The starting design is an antibody Fv directed at the PsbP protein from Verrucomicrobiales. Both of its chains gather around one target loop, while the heavy chain also reaches a neighbouring strand and helix. Every structure here is computed, and every verdict on binding comes from assessing those models rather than from measurement.

Target sequence: MIAFIPRACYLRYTLALAACSFAFVSCERVTERMEITQTREISSYEAKPKLNAYSQERFGDERLQWETPEGWSRAERSQMRPVNLTFGPNKEGECYLSMLPGGAGGVLANVNRWRKQMGQPEIGEEELATLPKKTLMGIEGVYVTVDGAYTNVGATEAKPDHRMLGIVAALGDAGLFVKMVGPKELVEENTPAFDQFVSSLSLRMPQQ

Starting design: VH: EVKLHQSGAELVNPGASVKISCKAPGYISTDSFTEWVKQRPGHGLEWIGEIIEDYKYSNYNEKFKDKATFTADTSSNTAYMQLSSLTSDDSAVYYCAKDDWLYWGQGTTVTVSS VL: DIELTQSPSSMYASLGERVTITCKASQDVSGFLNWFQQKPGKSPKTLIYHADNLKDGVPSRFSGSGSGQDYSLIISSLEFEDMGIYYCLQYDIFSSTFGGGTKLELK

Computed backbone of the complex, before any changes:
């Protein structure tokens, strides 16, 4: 069980389930956590969704935190990808978090956007309702797995034999997205790490 | 150096509308924000707002929400800003920028006649 | 809204001089801060992105530093072509804000 103290200290203290090294000063950055037996890097970043009033109330001054899975690397973050990770020997796997106000067209529309990127037909509300759920930052989201030929946004050529995993969650009018994509076998091999990353995503109150 | 192409200068009457285009080359991803900026002569830079067309998302600076409207054409990697109900205060150079502000357009001068 | 305070608003400097321009945010902008140069009649040109990354093609005499609320642009040895107006910009997920600008003139 991971426990958080509301007055989390980014540099002060951690009884971290997620501690990545035995002398890792992540204790100073994280509220109380259960200690774990493997090394993990704890990272933080203030993230404020592009907002409506409901999302601002929930995500206001909280700090985004995550743990980078072993073997994964941080890639250059961007406005669209405040958490941006790569994996695989040639960094051919990507996993990132996106946060957008306004729901970005809603859950079904975003699931279908991802399906289109993989060359798959759209689904309707009935099929959407049957998809598995997964918690993202305390919010229930739709868990999507799509196999196909991946066309990155803006690209003209599809990459065969890819898998996309992701969670689409809505919080009021805000959209939360965690997306992993890469060669199918690489994604299959890294699915446990995806689950670990998703479970590690949280918002922490700033120190006072 | 400049990699975004904007439409040409406009001379318009008060009360009219103008639509400025901003075309990005294909190597600039459409999943990045397109930003719009105003600069009046002798003034600094002022953020108007942003659009990301694949997410059907636009975000406007409150000051401009009744002045500017963003649209985009993903197939041509082109964003548009329409300015409405033009007055002399709207006479300025308008820029677009894209991809975490790494790339800028050359600017479009809008002159509202008196 | 986040406010950016640029200092100084204008300055004179000599060729070869080290120049520092500062940008202070009213709150933490998490390194989503860029520096631009604008010459008369030209569009802004990106020098530094994400606080401290030099954009390809920009001379190595330019550097950026800072975190949280406090950021700096440094020109290690001023050259004649460096005259112009310098702007910082924060572009956190939430909104974007320009600093007021710093006019750099040859002494």
């Amino acid at each position: 069980m991971i426990a958080f103290i509301p007055r989390a200290c980014y540099l002060r203290y951690t009884l971290a389930l997620a501690a990545c090294s035995f002398a890792f000063v992540s204790c100073e950055r994280v509220t109380e956590r259960m200690e774990i037996t493997q090394t993990r890097e704890i990272s933080s970043y203030e993230a404020k969704p592009k907002l409506n009033a409901y999302s601002q109330e929930r995500f206001g001054d909280e700090r985004l935190q995550w743990e980078t899975p072993e073997g994964w690397s941080r890639a250059e973050r961007s406005q669209m990808r405040p958490v941006n990770l790569t994996f695989g020997p040639n960094k051919e796997g990507e996993c990132y978090l996106s946060m957008l106000p306004g729901g970005a067209g809603g859950v079904l529309a975003n699931v279908n956007r991802w399906r289109k990127q993989m060359g798959q037909p759209e689904i309707g509300e009935e099929e959407l309702a049957t998809l598995p759920k997964k918690t993202l930052m305390g919010i229930e989201g739709v868990y999507v797995t799509v196999d196909g030929a991946y066309t990155n946004v803006g690209a003209t050529e599809a990459k065969p034999d890819h898998r996309m995993l992701g969670i689409v969650a809505a919080l009021g009018d805000a959209g939360l997205f965690v997306k992993m994509v890469g060669p199918k076998e690489l994604v299959e091999e890294n699915t446990p790490a995806f689950d670990q990353f998703v479970s590690s995503l949280s918002l922490r109150m700033p120190q006072q | 150096e400049v990699k975004l192409h904007q439409s040409g200068a406009e001379l318009v009457n008060p009360g009219a509308s103008v639509k400025i285009s901003c075309k990005a080359p294909g190597y600039i991803s459409t999943d990045s924000f397109t930003e719009w900026v105003k600069q009046r002569p002798g003034h600094g830079l002022e953020w108007i707002g942003e659009i990301i067309e694949d997410y059907k998302y636009s975000n406007y600076n409150e000051k401009f929400k009744d002045k500017a409207t963003f649209t985009a054409d993903t197939s041509s990697n082109t964003a548009y800003m329409q300015l409405s109900s033009l007055t002399s205060d709207d006479s300025a150079v308008y820029y677009c920028a894209k991809d975490d502000w790494l790339y800028w357009g050359q600017g479009t001068t809008v002159t509202v006649s008196s | 809204d986040i406010e950016l305070t640029q200092s100084p608003s204008s300055m004179y400097a000599s060729l070869g001089e080290r120049v520092t321009i500062t940008c202070k945010a009213s709150q933490d902008v998490s390194g989503f801060l860029n520096w631009f140069q604008q010459k008369p009649g030209k569009s802004p040109k990106t020098l530094i992105y994400h606080a401290d990354n030099l954009k390809d093609g920009v001379p190595s005499r330019f550097s950026g530093s800072g975190s949280g609320q406090d950021y700096s642009l440094i020109i290690s040895s001023l050259e004649f072509e460096d005259m112009g107006i310098y702007y910082c910009l924060q572009y956190d997920i939430f909104s974007s804000t320009f600093g007021g600008g710093t006019k750099l003139e040859l002494k």

Numbering runs sequentially along each chain and follows no antibody scheme. Binder residues carry their chain name, and all others belong to the target.

The target loop runs from E76 to P82. Light-chain S30, F32, H50, Y91 and I93 line it, and heavy-chain E50 and D100 hydrogen bond to its Q79. Heavy-chain F33, I52 and Y55 lie against M80, while heavy-chain Y57 rests on P101 and heavy-chain D31 pairs with R81. Each variant is compared with the parent, meaning the best design so far.

## Variant 1: heavy-chain 55

Does changing heavy-chain Y to D at position 55 help or hurt?

Prediction: It hurts badly.

In the parent, this CDR-H2 tyrosine lies against the target's M80, L100, R113 and F177 and hydrogen bonds to R113. With aspartate, the model finds no reliable placement for the antibody. A negative charge might seem a good partner for arginine, but such a short, polar side chain probably cannot cover the three hydrophobic neighbours.

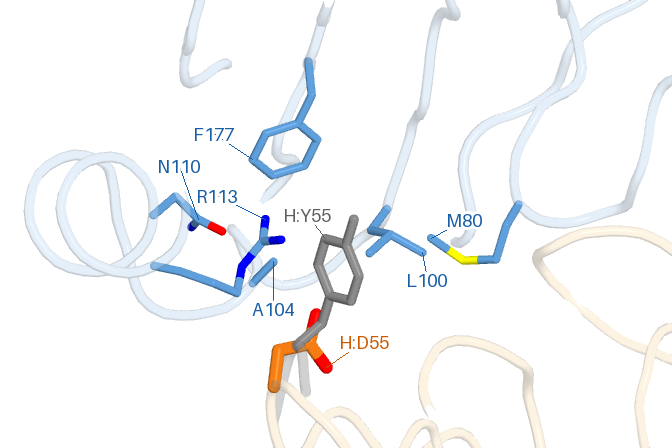
Heavy-chain Y to D at position 55, laid onto the parent's pose near target M80, L100, R113 and F177, with the old side chain gray, the new one orange and target residues blue. Dashes in these pictures mark polar contacts in a single prediction; a bond that most other predictions lack is treated as absent in the text.

## Variant 2: heavy-chain 55

What is the likely effect of heavy-chain Y to S at position 55?

Prediction: Likely a large loss in binding.

Serine keeps a hydroxyl and adds no charge, yet the complex again has no dependable pose. Without the ring, that hydroxyl presumably falls short of R113, and little remains to cover M80, L100 and F177.

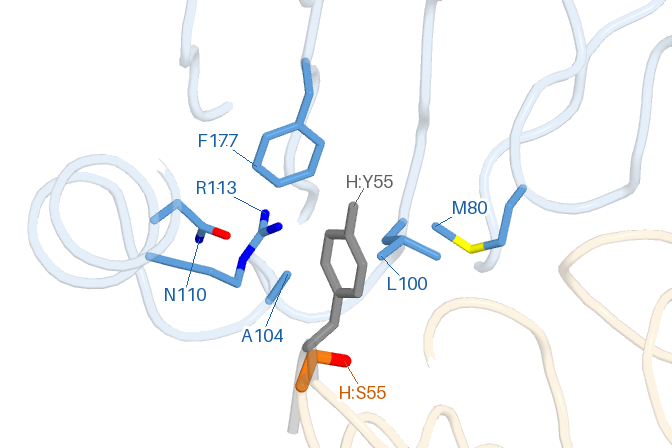
Heavy-chain Y to S at position 55, overlaid on the parent's pose beside target M80, L100, R113 and F177.

## Variant 3: heavy-chain 100

Is binding preserved, improved or reduced following heavy-chain D to K at position 100?

Prediction: Greatly reduced.

This CDR-H3 aspartate sits against target S78 and hydrogen bonds to the backbone of Q79. Lysine is longer, oppositely charged and unable to accept a hydrogen bond, so it plausibly disrupts that close fit. The model is too uncertain to show new contacts.

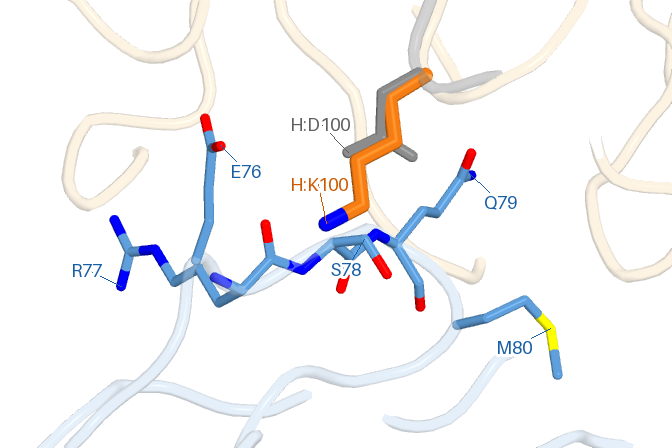
Heavy-chain D to K at position 100, placed on the parent's pose by target R77, S78 and Q79.

## Variant 4: heavy-chain 31

Does heavy-chain D to E at position 31 help or hurt?

Prediction: It helps.

The aspartate in CDR-H1 forms a salt bridge with target R81 and touches V153. Glutamate keeps the V153 contact but, as the pose shifts, trades the salt bridge for a hydrogen bond to Q117. Its extra methylene may let the same charge settle more comfortably. This variant becomes the parent.

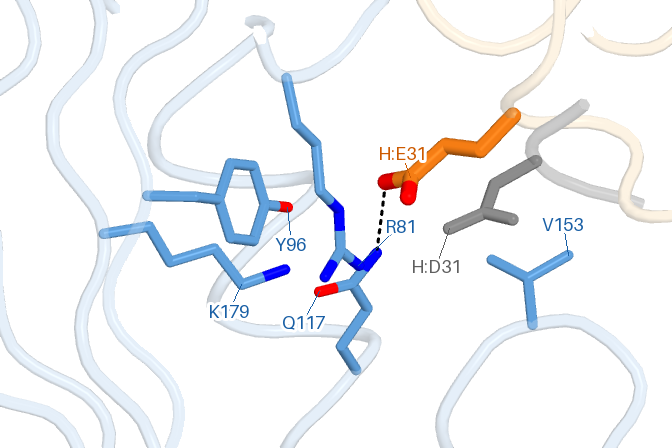
Heavy-chain D to E at position 31, with target R81, Q117 and V153.

## Variant 5: heavy-chain 55

What should we expect from heavy-chain Y to L at position 55?

Prediction: Likely a large loss in binding.

Of the tyrosine's four partners, leucine retains only R113. The antibody shifts, so heavy-chain F33 leaves target L100 and heavy-chain E50 loses its hydrogen bond to Q79, although light-chain I93 picks up L100. Hydrophobicity alone seems insufficient here without the reach of a broad, flat ring.

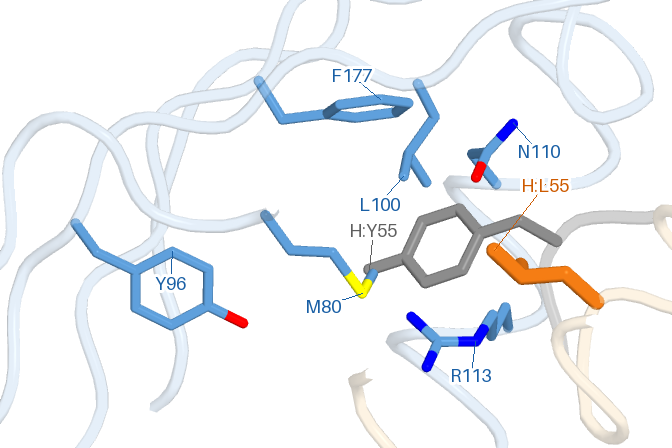
Heavy-chain Y to L at position 55, among target M80, L100, R113 and F177.

## Variant 6: both chains

Is binding preserved, improved or reduced by combining heavy-chain D to S at position 54 and Y to I at position 55 with light-chain G to W at position 31 and Y to W at position 49?

Prediction: Greatly reduced.

In the parent, heavy-chain D54 only grazes R113 and V153, light-chain G31 grazes R77, and light-chain Y49 hydrogen bonds to E76. The variant yields no trustworthy pose. Losing heavy-chain Y55 and its four partners could be enough, but the two bulky tryptophans might also crowd the loop, and these effects cannot be separated.

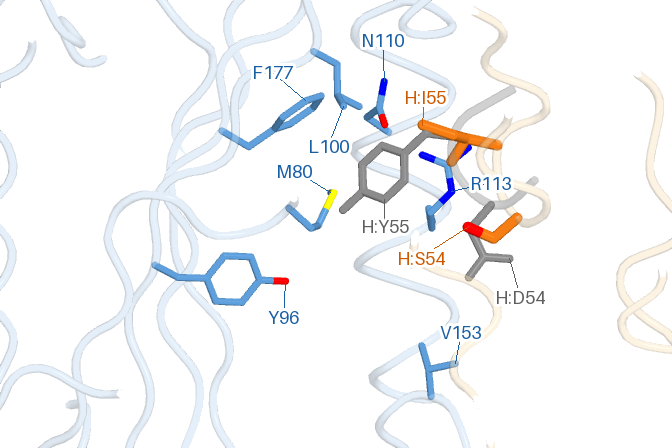
Heavy-chain Y to I at position 55 and D to S at position 54, laid onto the parent's pose near target M80, L100, R113 and V153.

## Variant 7: both chains

Does it help or hurt to combine heavy-chain E to R at position 50 and I to L at position 52 with light-chain S to G at position 30 and Y to Q at position 91?

Prediction: It hurts.

Heavy-chain E50 hydrogen bonds to target Q79 and light-chain Y91 rests against it, whereas their replacements scarcely reach it. Light-chain G30 lacks the serine's backbone hydrogen bond to R77. Heavy-chain L52 keeps M80 and adds L100, which in the shifted pose also gains light-chain I93 and loses heavy-chain F33. A looser hold on the loop is a reasonable explanation, though no single edit can be blamed.

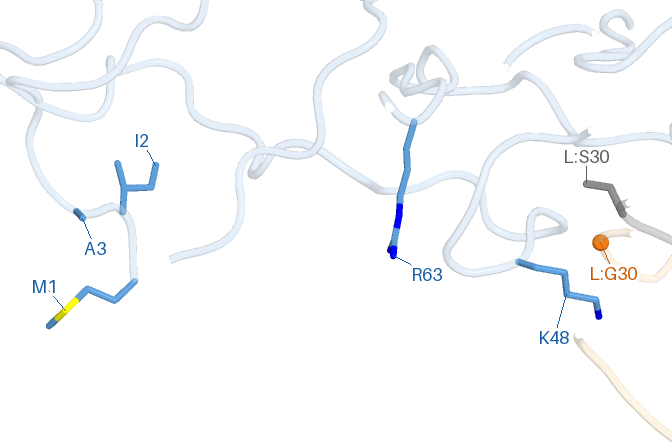
Light-chain S to G at position 30, drawn with target M1, I2, A3, K48 and R63.

## Variant 8: heavy-chain 55

What is the likely effect of heavy-chain Y to S at position 55 now that the parent carries heavy-chain E31?

Prediction: Likely a large loss in binding.

Once more, the model cannot place the antibody with confidence. In this parent the tyrosine covers M80, L100, R113 and F177 without hydrogen bonding to R113, which suggests that the ring's packing is a large part of its value.

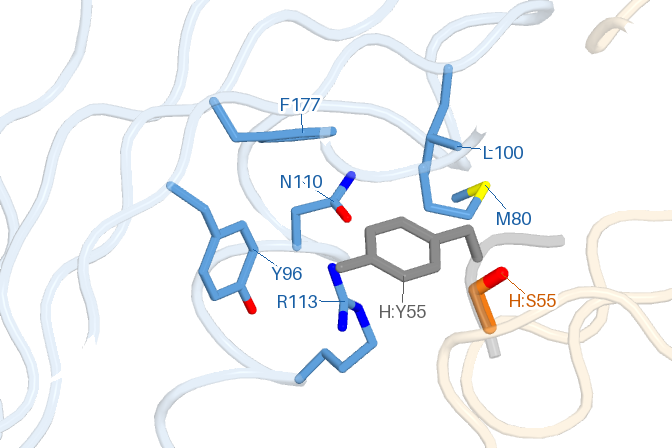
Heavy-chain Y to S at position 55, with target M80, L100, R113 and F177.

## Variant 9: heavy-chain 57

Is binding preserved, improved or reduced following heavy-chain Y to S at position 57?

Prediction: Improved.

This second CDR-H2 tyrosine lies across target L100, P101 and G102. Serine instead hydrogen bonds to the backbone of P101. The pose adjusts, bringing heavy-chain F33 and N59 onto P101 while heavy-chain F33 lets go of M80. A small polar residue probably allows a closer approach to this glycine-rich loop, whose backbone offers hydrogen-bond partners. The edit is carried forward.

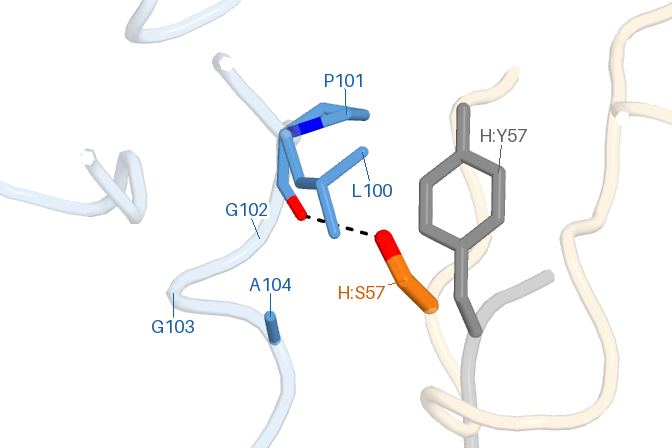
Heavy-chain Y to S at position 57, beside target L100, P101 and G102.

## Variant 10: light-chain 49

Does light-chain Y to L at position 49 help or hurt?

Prediction: It hurts.

This framework tyrosine only brushes target E76 in the current parent. Leucine makes no lasting target contact, and the antibody adopts a different pose. So faint a contact hardly explains the loss, though the tyrosine may also support the nearby binding loops.

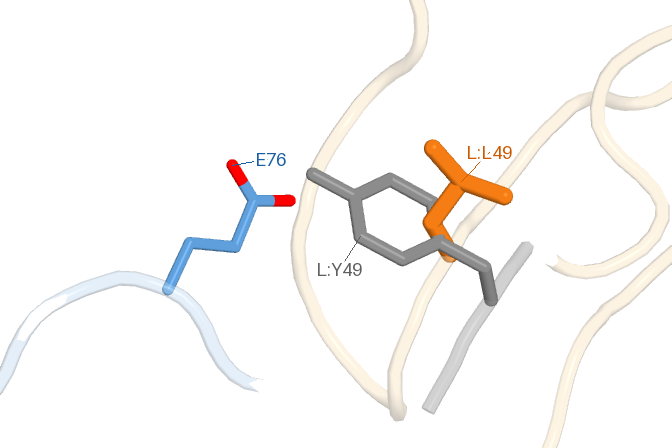
Light-chain Y to L at position 49, with target E76.

## Variant 11: heavy-chain 55

What should we expect from heavy-chain Y to L at position 55 with heavy-chain S57 in place?

Prediction: Likely a large loss in binding.

Here the tyrosine contacts M80, L100 and R113 and hydrogen bonds to R113. Leucine keeps L100 and R113 but loses M80 and the hydrogen bond. As the pose shifts, heavy-chain F33 moves from L100 to M80, heavy-chain I52 reaches L100, and heavy-chain E31 forms a salt bridge with R81. These gains apparently cannot make up for the missing tyrosine.

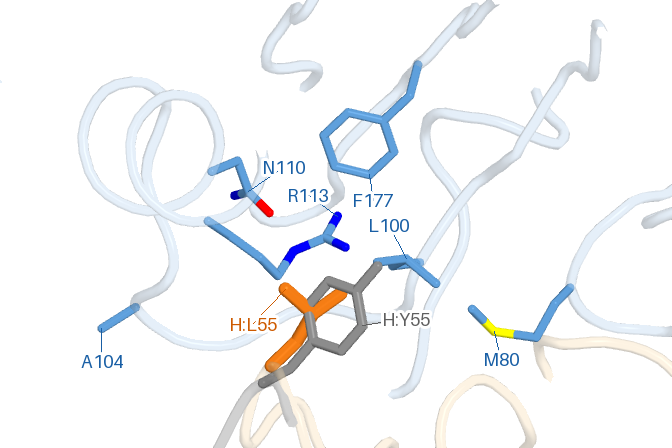
Heavy-chain Y to L at position 55, near target M80, L100, R113 and F177.

## Variant 12: heavy-chain 100

Is binding preserved, improved or reduced following heavy-chain D to L at position 100?

Prediction: Greatly reduced.

The aspartate nestles against S78 and Q79 and hydrogen bonds to the Q79 backbone. Leucine has a similar branched shape but no polar atoms in its side chain, and no convincing pose emerges. Together with the lysine result, this suggests that the site needs a compact hydrogen-bond acceptor.

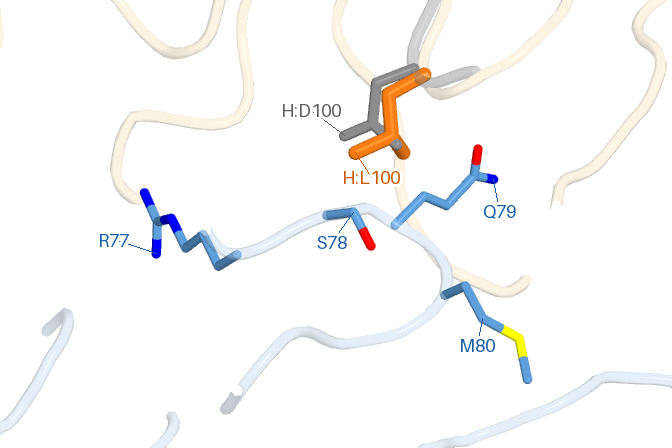
Heavy-chain D to L at position 100, overlaid on the parent's pose by target S78 and Q79.

## Variant 13: light-chain 94

Does light-chain F to L at position 94 help or hurt?

Prediction: It hurts badly.

Neither side chain at this CDR-L3 position touches the target consistently, so direct contacts do not explain the result. The pose does move. Heavy-chain F33 leaves P101, while heavy-chain T30 gains V153, heavy-chain I52 gains L100, and heavy-chain E31 pairs with K179. The phenylalanine may help shape its own loop or the junction between the chains.

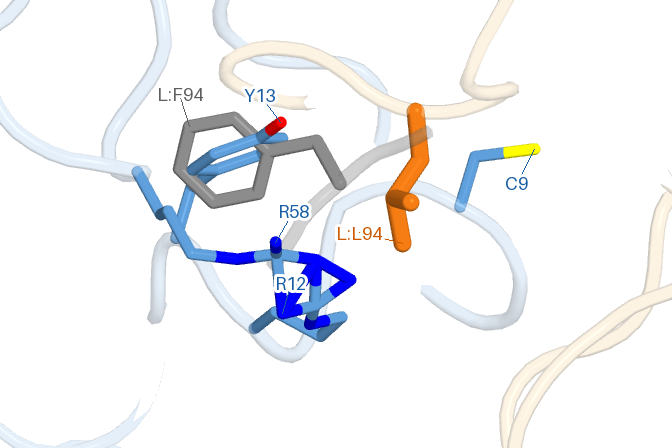
Light-chain F to L at position 94, with the parent laid onto the new pose and target C9, R12, Y13 and R58 drawn.

## Variant 14: both chains

What is the likely effect of heavy-chain D to E at position 54 and S to T at position 58, together with light-chain F to W at position 32 and S to R at position 96?

Prediction: Likely a gain in binding.

Heavy-chain E54 rests on V153, which the aspartate only skimmed. Heavy-chain T58 makes a backbone-to-backbone hydrogen bond with G102, where serine had no regular contact. Light-chain W32 keeps the phenylalanine's R77 and S78 and extends to Q79 and P82. Light-chain R96 just reaches Q79, which the serine did not.

In the adjusted pose, heavy-chain F33 regains M80, heavy-chain E35 hydrogen bonds to Q79, and heavy-chain S57 meets A104. Fuller coverage of both target loops probably accounts for the gain, but the credit belongs to the set. All four edits are kept.

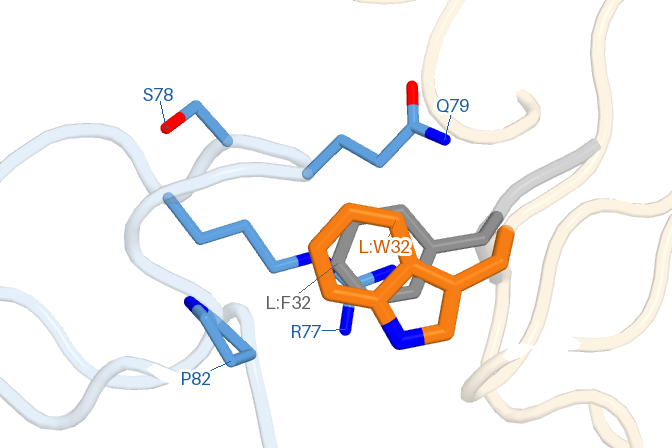
Light-chain F to W at position 32, with the parent laid onto the new pose beside target R77, S78, Q79 and P82.

## What this target wants

Variant 14 is the best design overall, with a confidently modelled interface and predicted binding far better than the start. It carries heavy-chain E31, E54, S57 and T58 and light-chain W32 and R96.

Final design: VH: EVKLHQSGAELVNPGASVKISCKAPGYISTESFTEWVKQRPGHGLEWIGEIIEEYKSTNYNEKFKDKATFTADTSSNTAYMQLSSLTSDDSAVYYCAKDDWLYWGQGTTVTVSS VL: DIELTQSPSSMYASLGERVTITCKASQDVSGWLNWFQQKPGKSPKTLIYHADNLKDGVPSRFSGSGSGQDYSLIISSLEFEDMGIYYCLQYDIFSRTFGGGTKLELK

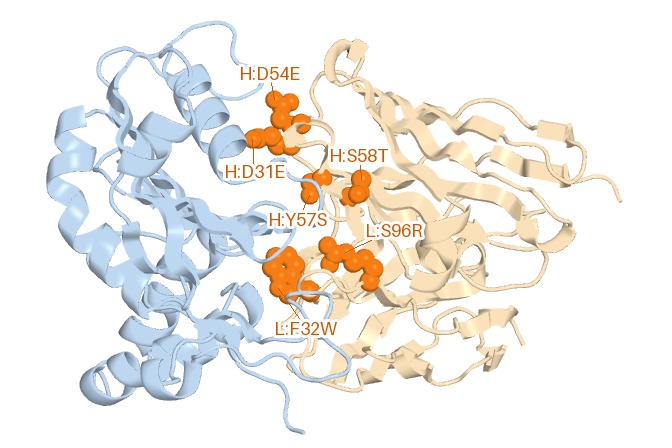
The whole final complex, with the target pale blue, the binder pale orange and the side chains that differ from the start as orange spheres.

The predictions favor a close, partly polar grip on the target's E76 to P82 loop. Heavy-chain D100 bonds to the backbone of Q79, heavy-chain E35 and E50 also hydrogen bond to that residue, and light-chain Y91 lies against it. Light-chain position 32 accommodates a large aromatic along the loop, although tryptophan is tested only alongside other edits.

They also favor tyrosine at heavy-chain 55, spanning M80, L100, R113 and F177, with heavy-chain F33 and I52 helping to cover M80. The P101 loop suits a small hydrogen-bonding residue at heavy-chain 57, and glutamate is preferred to aspartate at heavy-chain 31, beside V153.

The edits to avoid, on these predictions, are small or aliphatic residues at heavy-chain 55, lysine or leucine at heavy-chain 100, and combinations that loosen the hold on Q79. Light-chain Y49 and F94 are also worth keeping. Both look dispensable from their contacts when edited, yet in the final model the first hydrogen bonds to E76 and the second lies against F59, M99, L100 and P101.